Interviewer: What surface does this nanobody cover? First, the sequences. The target is a macro domain-containing protein from Archaea: MGDVLVERLSPSVDVDSIIIPINSTGHILIPDFYRYLDKSIKDLLTTFIESFRGELPAGYILEIKGLKSLKARAIYYVTISKEVNPTTYNIDDLRLYYRNTIRRARGSGMHSIALAPPFTNSKSALESIIRALIKEVRPHVDFFDKVYLLYYSALVRDLIMSNLELLKPL
And the starting binder, numbered straight along the chain: QVQLQESGGGLVQAGGSLRLSCAGSGRSLSLYLIAWFRQAPGKEREFVSSIASNSLATVYRDSVKGRFTIARDNAANAVYLQMNSLKPEDTAVYYCAAWDGSLKRYYWGQGTQVTVSS

Predicted starting complex, target first:
Amino acid sequence: MGDVLVERLSPSVDVDSIIIPINSTGHILIPDFYRYLDKSIKDLLTTFIESFRGELPAGYILEIKGLKSLKARAIYYVTISKEVNPTTYNIDDLRLYYRNTIRRARGSGMHSIALAPPFTNSKSALESIIRALIKEVRPHVDFFDKVYLLYYSALVRDLIMSNLELLKPL
Amino acid sequence: QVQLQESGGGLVQAGGSLRLSCAGSGRSLSLYLIAWFRQAPGKEREFVSSIASNSLATVYRDSVKGRFTIARDNAANAVYLQMNSLKPEDTAVYYCAAWDGSLKRYYWGQGTQVTVSS
């Protein structure tokens, strides 16, 4: 039925949609993800945000399809902060934004998703974020064929691995 | 400099369909991200859809997803907007625009009127 997999973020992640956190001006909050995008994809994001007078509302979900440089069939950019370089996040808001994005993917007929936690310098904040994301994935594990929890550092991997018990029913 | 001319607008009943065309001259449209915008009377111009340069990647405004399809035909030097299941709130002047990333500006067409009657 549903598998939850822990994998390094890369262009080869094979899913229907990859969920990527951004700030309100389109800054990608995952280290190194921007370098996997070709200029044409970057231009789509830039020009879309310009059409919102340079700023997306919190929780806004932008879907880009027709990708060449990624195995993922779509990117779901989710707007999670108004700050350029956020150091902390409101966990309740973050849960709501990811919950709505996962629900959008489910309602769009997607059977596989991948998500990564937004970057932060604080280990305790990062662990709170990771726990929140795992809790939002848990209700959907039997619906999706696969859910990837992506890491971009050993710290993220280790924090995901140490919190996987949150997926278990009691 | 690229020049753009829209066509295909008109009057249609709600639930109907129209296909807008954006014909390019002066330069190949394959060099540009092409976007459709619309502007209803008394309102600001709003984004509808875009298609990336030299790519099939697309973006849609949420209110048109599933109803509108943007497509590129480089052989015809044109971009199209297929509009299905039209609603009265889709009534507007529709503009195509070519994004020049080097200059960070759009080159605009003159617009085509779409009117959806209830």

Designer: It covers a helix and the edge of a strand on the target. The target's Leu44 and Phe48, on the helix, meet Leu62 and Ile64, on the strand, to form a greasy patch, and the binder's Val59 in CDR2 sits on it. Nearby, the binder's Leu33 in CDR1 rests on the target's Asp43, Leu44 and Thr47, and its Trp99 in CDR3 lies on Thr47 and Glu50. Charges ring the site: the binder's Glu44 pairs with the target's Arg53, and its Lys65 with Glu63. All of this is computed, structures and outcomes alike; no laboratory affinity measurement backs any of it.

Interviewer: Take Leu33Pro + Trp99Phe. How does that mutant bind compared with the start?

Designer: It is predicted to bind far more weakly, so the start remains the current lead. Leu33 and Trp99 both lie on Thr47 of the target, and with both replaced the model finds no reliable placement for the binder. Proline is rigid and may disturb CDR1, though the pair can't be separated.

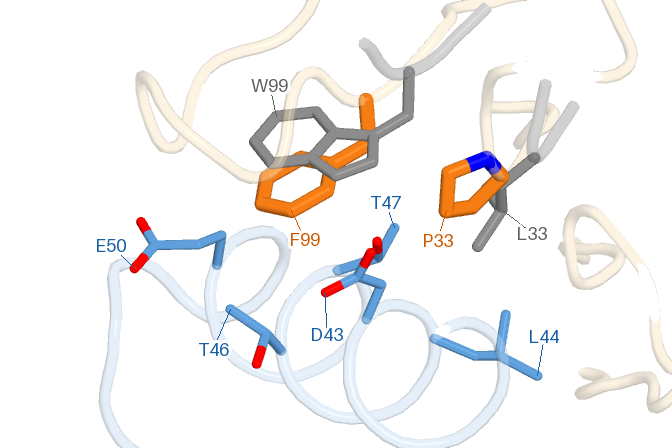
Leu33Pro + Trp99Phe beside target residues Asp43, Thr47 and Glu50, with the old side chains gray, the new ones orange and the target blue. Dashes in these pictures mark polar contacts in a single prediction; the description keeps to bonds found in a majority of the models.

Interviewer: Does Ala57Trp + Trp99Ile compromise binding?

Designer: Yes, severely, by prediction, and the lead stays put. Ala57, in CDR2, only grazes the target, around Ile41, Leu44 and Lys65, while Trp99 lies on Thr47 and Glu50. In the mutant neither contact can be placed with confidence. A likely problem is bulk: Trp57 is far larger than the alanine it replaces in a close-fitting spot.

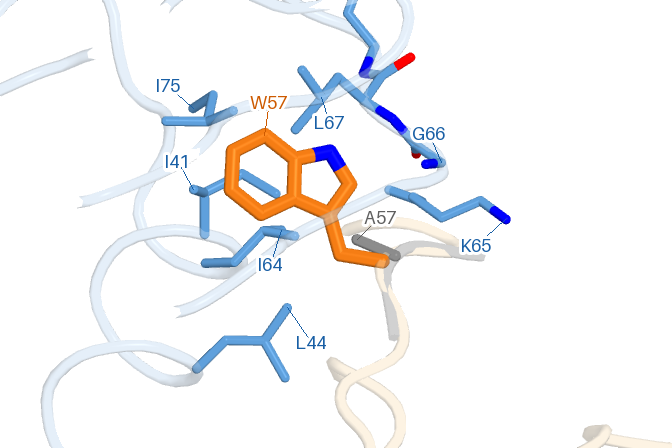
Ala57Trp, laid onto the earlier design's pose, near target residues Leu44, Ile64, Lys65 and Gly66.

Interviewer: Is binding preserved with Leu33Ile + Ser55Met?

Designer: No, the model expects it to be much reduced, and the lead is unchanged. Leu33 gives up its well-defined seat on Asp43, Leu44 and Thr47, and Ser55, a CDR2 residue that just touches the target's Ser40 and Gly66, becomes equally uncertain. Isoleucine is as greasy as leucine, so the contacts alone don't explain so large a drop.

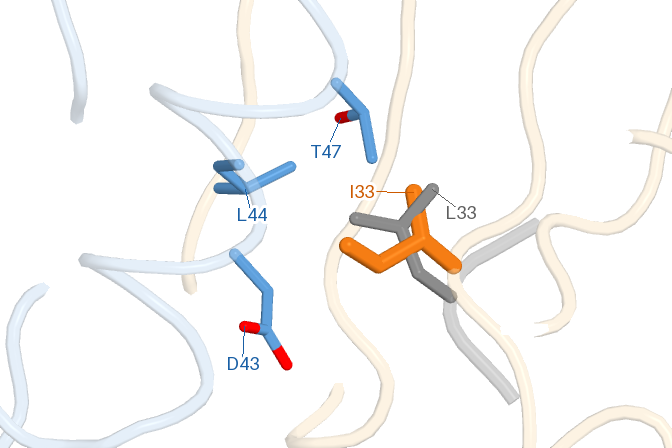
Leu33Ile facing target residues Asp43, Leu44 and Thr47.

Interviewer: True or false: Asn54Gln + Trp99Tyr would boost affinity.

Designer: True, according to the prediction: affinity goes up, and this mutant becomes the current lead. In CDR2, residue 54 goes from grazing the target's Lys68 to hydrogen-bonding with it through the binder's own backbone. Tyr99 stays on Thr47 but gives up Glu50. An aromatic ring is retained in CDR3, which may help, but the two mutations arrive together and the credit can't be divided.

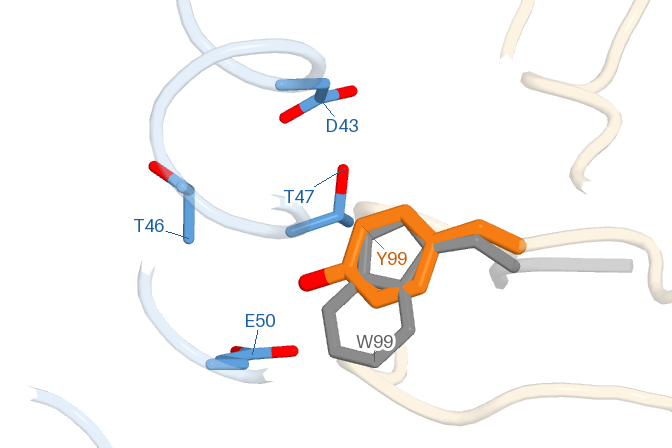
Trp99Tyr near target residues Asp43, Thr47 and Glu50.

Interviewer: Would ordering Val59Asn + Tyr106Asn give me a better binder than that?

Designer: No, a far worse one, if the prediction holds; the lead stands. Val59 covers the greasy patch of Leu44, Phe48, Leu62 and Ile64, and Tyr106, in CDR3, rests on Thr47. With asparagine at both positions the modelled complex loses its definition. Polar Asn59 is probably a poor match for that patch.

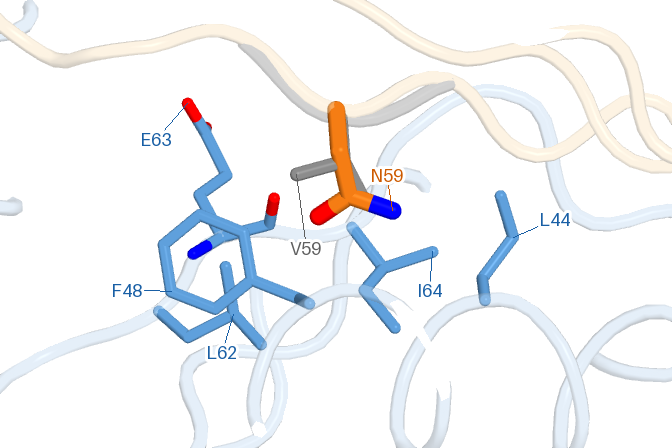
Val59Asn, laid onto the earlier design's pose, against target residues Leu44, Phe48, Leu62 and Ile64.

Interviewer: Describe how Ser53Thr + Gln54Ile + Tyr99Leu binds.

Designer: Much more weakly than the current lead, by prediction, so it is set aside. Ser53 had only skimmed the target's Ser40, Gln54 had its backbone bond to Lys68, and Tyr99 sat on Thr47. None of these survives as a dependable contact. Leu99 is greasy but has no aromatic ring, a plausible part of the loss, though three mutations share it.

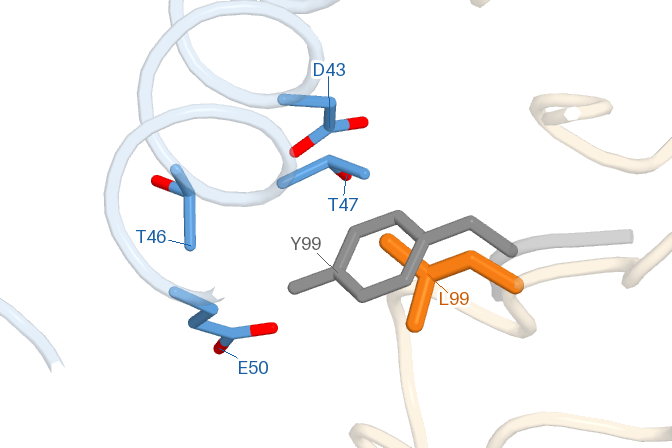
Tyr99Leu near target residues Asp43, Thr47 and Glu50.

Interviewer: Does Val59Ala + Tyr106Ala compromise the lead?

Designer: Yes, heavily, in the model's view, and the lead is kept. The same two anchors are involved: Val59 on the greasy patch and Tyr106 on Thr47. Alanine is apolar but small, so it probably leaves both places underfilled, and the binder no longer has a trustworthy position.

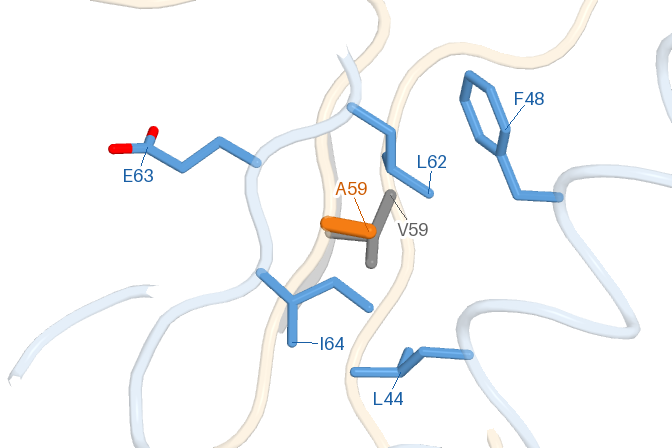
Val59Ala against target residues Leu44, Phe48, Leu62 and Ile64.

Interviewer: Is binding preserved in Leu56Ala + Thr58Asn?

Designer: No, it is predicted to fall sharply, and nothing carries forward. Leu56 only brushes the target's Lys65 and Gly66, but Thr58 pairs with Lys65, backbone to backbone. The model can't place either replacement. A backbone bond doesn't depend directly on the side chain, so the contacts leave this result largely unexplained.

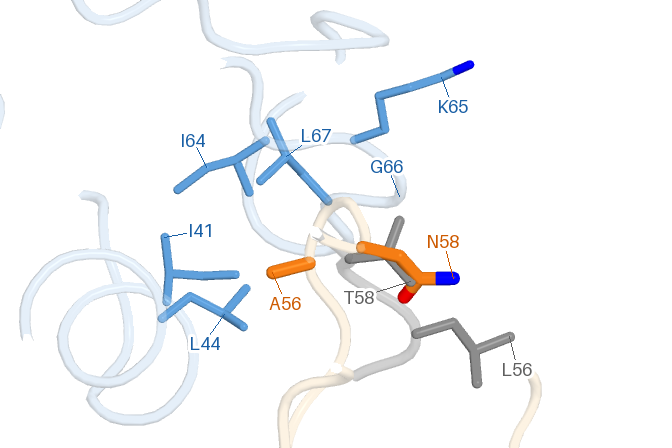
Leu56Ala + Thr58Asn, laid onto the earlier design's pose, near target residues Ile64, Lys65 and Gly66.

Interviewer: True or false: Leu33Ile + Ser50Pro + Ser55Gln raises affinity.

Designer: False; affinity is expected to go down a long way, and the lead holds. Leu33 had its place on Asp43, Leu44 and Thr47, Ser50 grazed Leu44, and Ser55 in the current lead lay on Lys68. All three contacts become unreliable. Proline's stiffness at the edge of CDR2 may be one cause, but the trio can't be untangled.

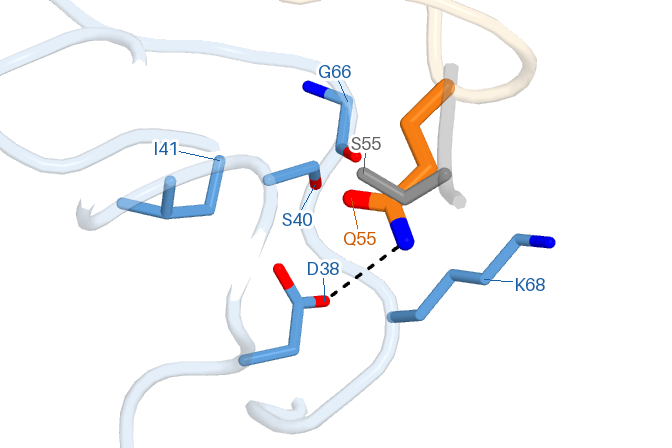
Ser55Gln near target residues Ser40, Gly66 and Lys68.

Interviewer: Would ordering Val59Ile + Tyr106Val give me a better binder?

Designer: No, a worse one by prediction, though the drop is smaller than in the other failures so far. The lead stays. Ile59 keeps every contact Val59 had on the greasy patch. Val106, however, loses Tyr106's hold on Thr47, perhaps because it is smaller and has no ring. New contacts from the binder's Gly101 to Lys39, and from its Leu103 to Asp43 and Thr46, don't make up for it.

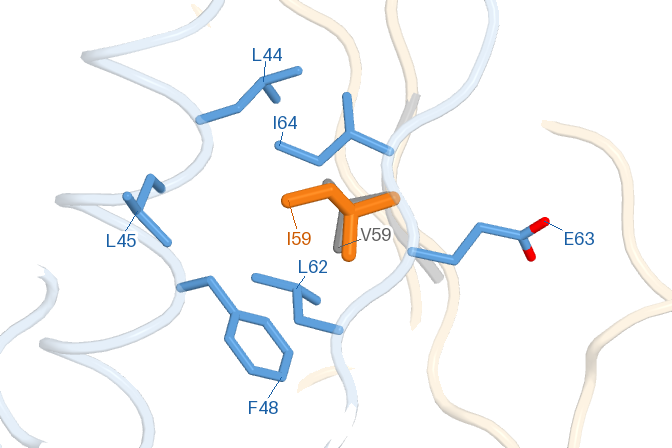
Val59Ile against target residues Leu44, Phe48, Leu62 and Ile64.

Interviewer: How does Ser55Gly + Leu56Asp bind compared with the current lead?

Designer: More tightly, the model predicts, and it takes over as the current lead. Gly55 touches Lys68 more lightly than Ser55 did. Asp56 still sits loosely by Lys65 and Gly66, and now reaches Lys68 as well. An acid beside two lysines is a sensible charge match, though Ser55Gly may contribute too.

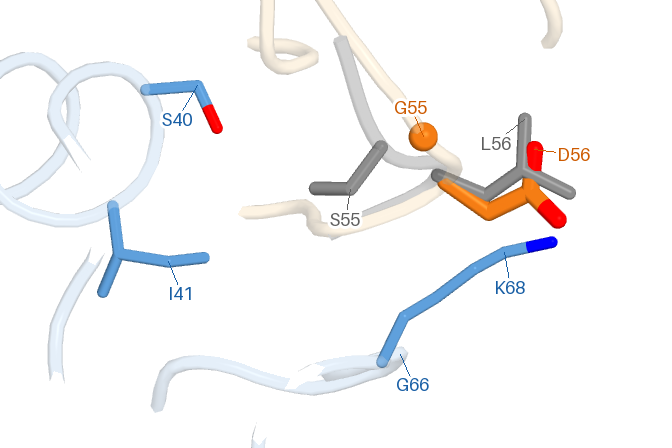
Ser55Gly + Leu56Asp near target residues Ser40, Gly66 and Lys68.

Interviewer: Does Leu31Ser + Gln54Asn + Tyr99Trp compromise that?

Designer: No, it's a predicted improvement, and it becomes the current lead. Trp99 lies on both Asp43 and Thr47, where Tyr99 had only Thr47; the larger ring may account for that. Residue 31, in CDR1, has no steady target contact before or after. Asn54 gives up a faint touch on Ser40, and Ala57 loses a backbone bond with Gly66. So the gain comes despite some losses, and no single mutation can claim it.

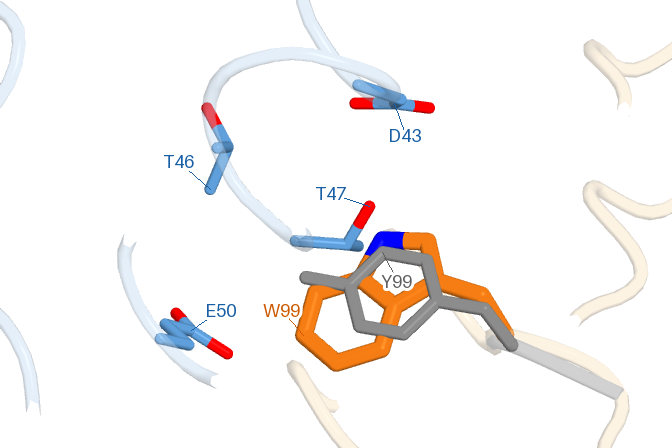
Tyr99Trp near target residues Asp43, Thr47 and Glu50.

Interviewer: Is binding preserved with Gly101Ile + Tyr106Arg?

Designer: No, it's much reduced in the prediction, and the lead remains. Ile101, in CDR3, gains a contact with Asp43 where Gly101 had just touched Lys39, and the binder's Phe37 reaches Ser51. But Arg106 has no steady partner, while Tyr106 had Thr47. Swapping an aromatic ring for a flexible charge probably costs more than the new contacts return.

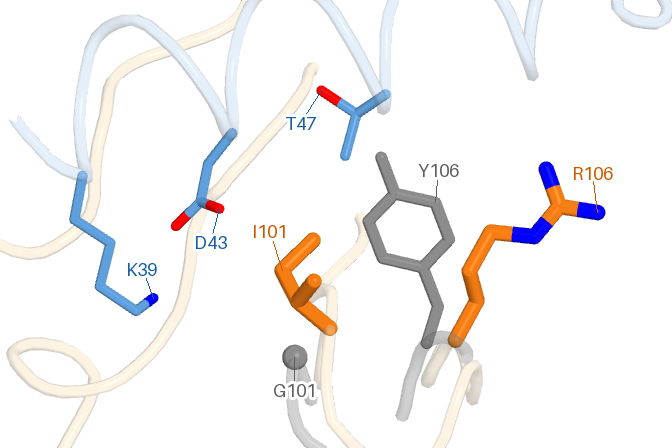
Gly101Ile + Tyr106Arg near target residues Lys39, Asp43 and Thr47.

Interviewer: True or false: Ala52Val + Val59Trp would boost affinity.

Designer: False; a large loss is predicted, and the lead is retained. Ala52, in CDR2, nestles against the target's Ser40 and Leu44, next to Val59 on its greasy patch. Both replacements are bigger, and the model can't dock the mutant convincingly. Tryptophan suits a greasy surface in principle, but here it is probably too large.

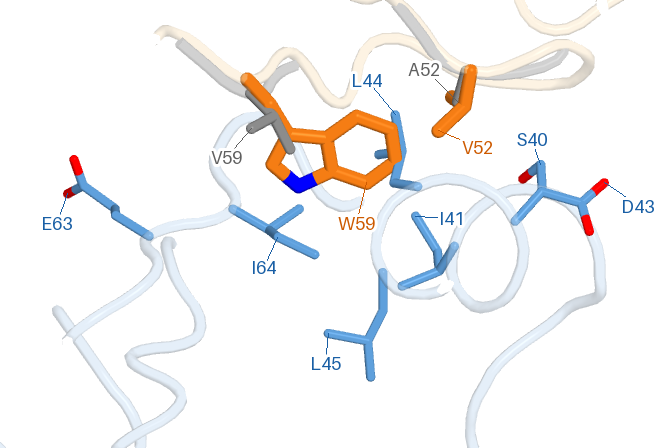
Ala52Val + Val59Trp, laid onto the earlier design's pose, near target residues Ser40, Leu44 and Ile64.

Interviewer: Would ordering Ser50Gly + Ser53Val give me a better binder?

Designer: No, a far worse one by prediction, so the lead is untouched. Yet Val53 sits firmly on Ser40 and bonds to it through its backbone, while Gly50 grazes Leu44 just as Ser50 did. Elsewhere Trp99 loses its packing on Thr47, though it gains a hydrogen bond to Asp43, and Ala52 comes off Leu44. Those losses may matter, but the contacts don't fully explain the size of the drop.

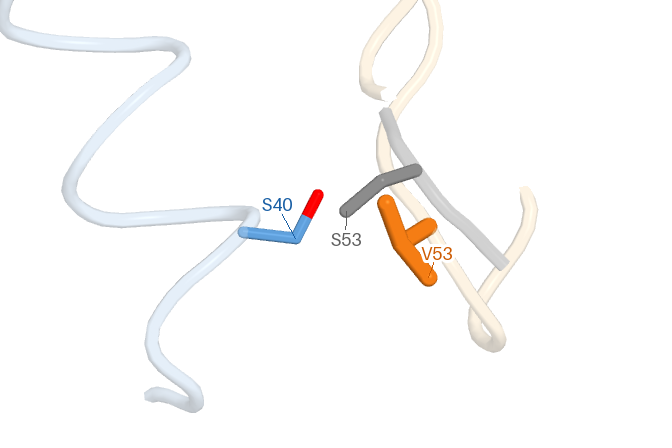
Ser53Val beside target residue Ser40.

Interviewer: Describe how Ser53Gly + Trp99Phe + Tyr106Phe binds.

Designer: More weakly than the current lead, by prediction, though not disastrously; the lead stays. Gly53 still skims Ser40, and Phe106 still rests on Thr47. Phe99 keeps Thr47 but loses Asp43. Phenylalanine is less polar than either residue it replaces, which may suit this mixed surface less well.

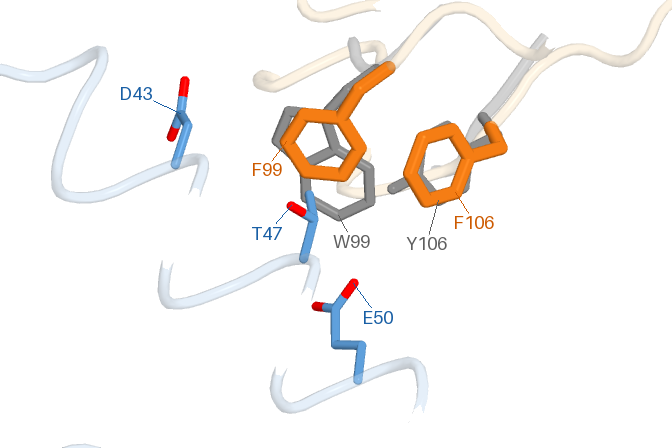
Trp99Phe + Tyr106Phe near target residues Asp43, Thr47 and Glu50.

Interviewer: Does Val59Lys + Trp99Tyr compromise binding?

Designer: Yes, badly, the model says, and the lead doesn't change. Val59's cover over the greasy patch and Trp99's contacts with Asp43 and Thr47 both become impossible to place. A charged lysine facing Leu44, Phe48, Leu62 and Ile64 is the likelier culprit, since tyrosine at 99 appeared in an earlier lead.

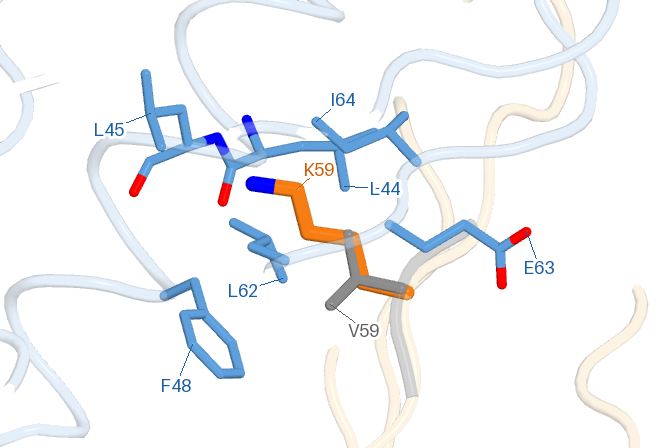
Val59Lys, laid onto the earlier design's pose, against target residues Leu44, Phe48, Leu62 and Ile64.

Interviewer: Is binding preserved in Asp56Phe + Ala57Ile + Tyr106His?

Designer: No, it's predicted to be far weaker, and the lead survives. Asp56 had been near Lys65 and Lys68, Ala57 close against Ile41, Leu44 and Ile64, and Tyr106 on Thr47. None of the replacements settles. Losing the acid beside two lysines may contribute, but three mutations share the blame.

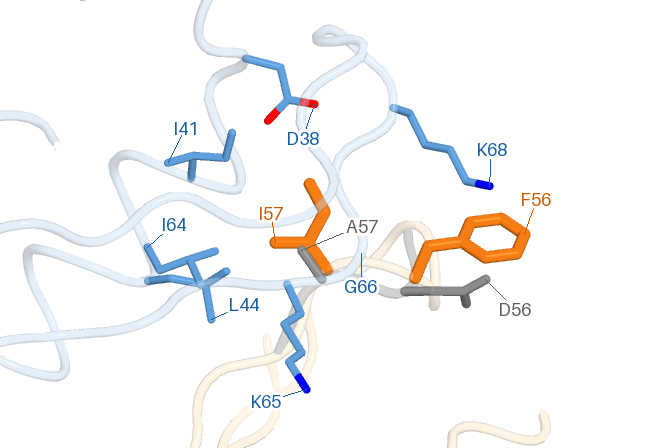
Asp56Phe + Ala57Ile near target residues Leu44, Ile64, Lys65 and Lys68.

Interviewer: Which sequence is the overall best, then?

Designer: The mutant that brought in Ser31, Asn54 and Trp99. Positions 54 and 99 are back to their original residues, so it differs from the start only by Leu31Ser, Ser55Gly and Leu56Asp, and it is predicted to bind far better than the start: QVQLQESGGGLVQAGGSLRLSCAGSGRSLSSYLIAWFRQAPGKEREFVSSIASNGDATVYRDSVKGRFTIARDNAANAVYLQMNSLKPEDTAVYYCAAWDGSLKRYYWGQGTQVTVSS

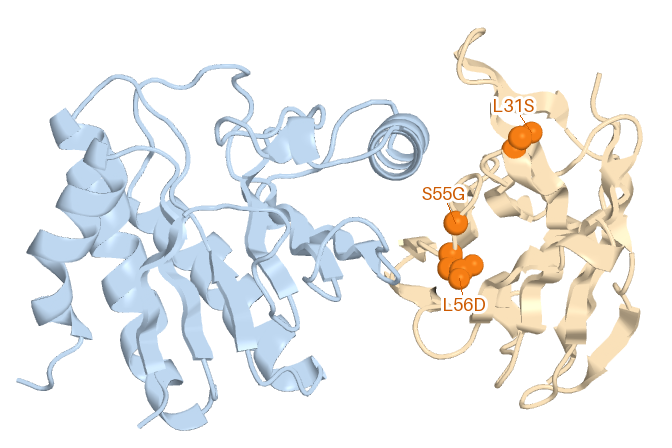
The whole final complex, with the target pale blue, the binder pale orange and the side chains that differ from the start shown as orange spheres.

Interviewer: What does this target want from a binder?

Designer: The predictions favor a compact, greasy side chain at 59, over Leu44, Phe48, Leu62 and Ile64. Valine is the best seen; isoleucine keeps the contacts, while polar, charged, very small and very large replacements all come with large losses. At 99, over Thr47 and Asp43, they favor an aromatic ring: tryptophan and tyrosine each appear in a lead, while isoleucine and leucine do not. At 106, tyrosine on Thr47 outlasts every substitute, though each was tried in company.

Leucine at 33, alanine at 52 and 57, and threonine at 58 are also best left alone, with the same caveat. Near Lys65 and Lys68, an acid at 56 looks favorable, paired with glycine at 55. Around the edge, the final model keeps the binder's Lys65 paired with the target's Glu63 and pairs its Asp62 with Arg104, so matched charges belong there. Avoid bulk in the tight parts of CDR2, and don't count contacts alone: Ser50Gly + Ser53Val gains several and is still predicted to bind far worse.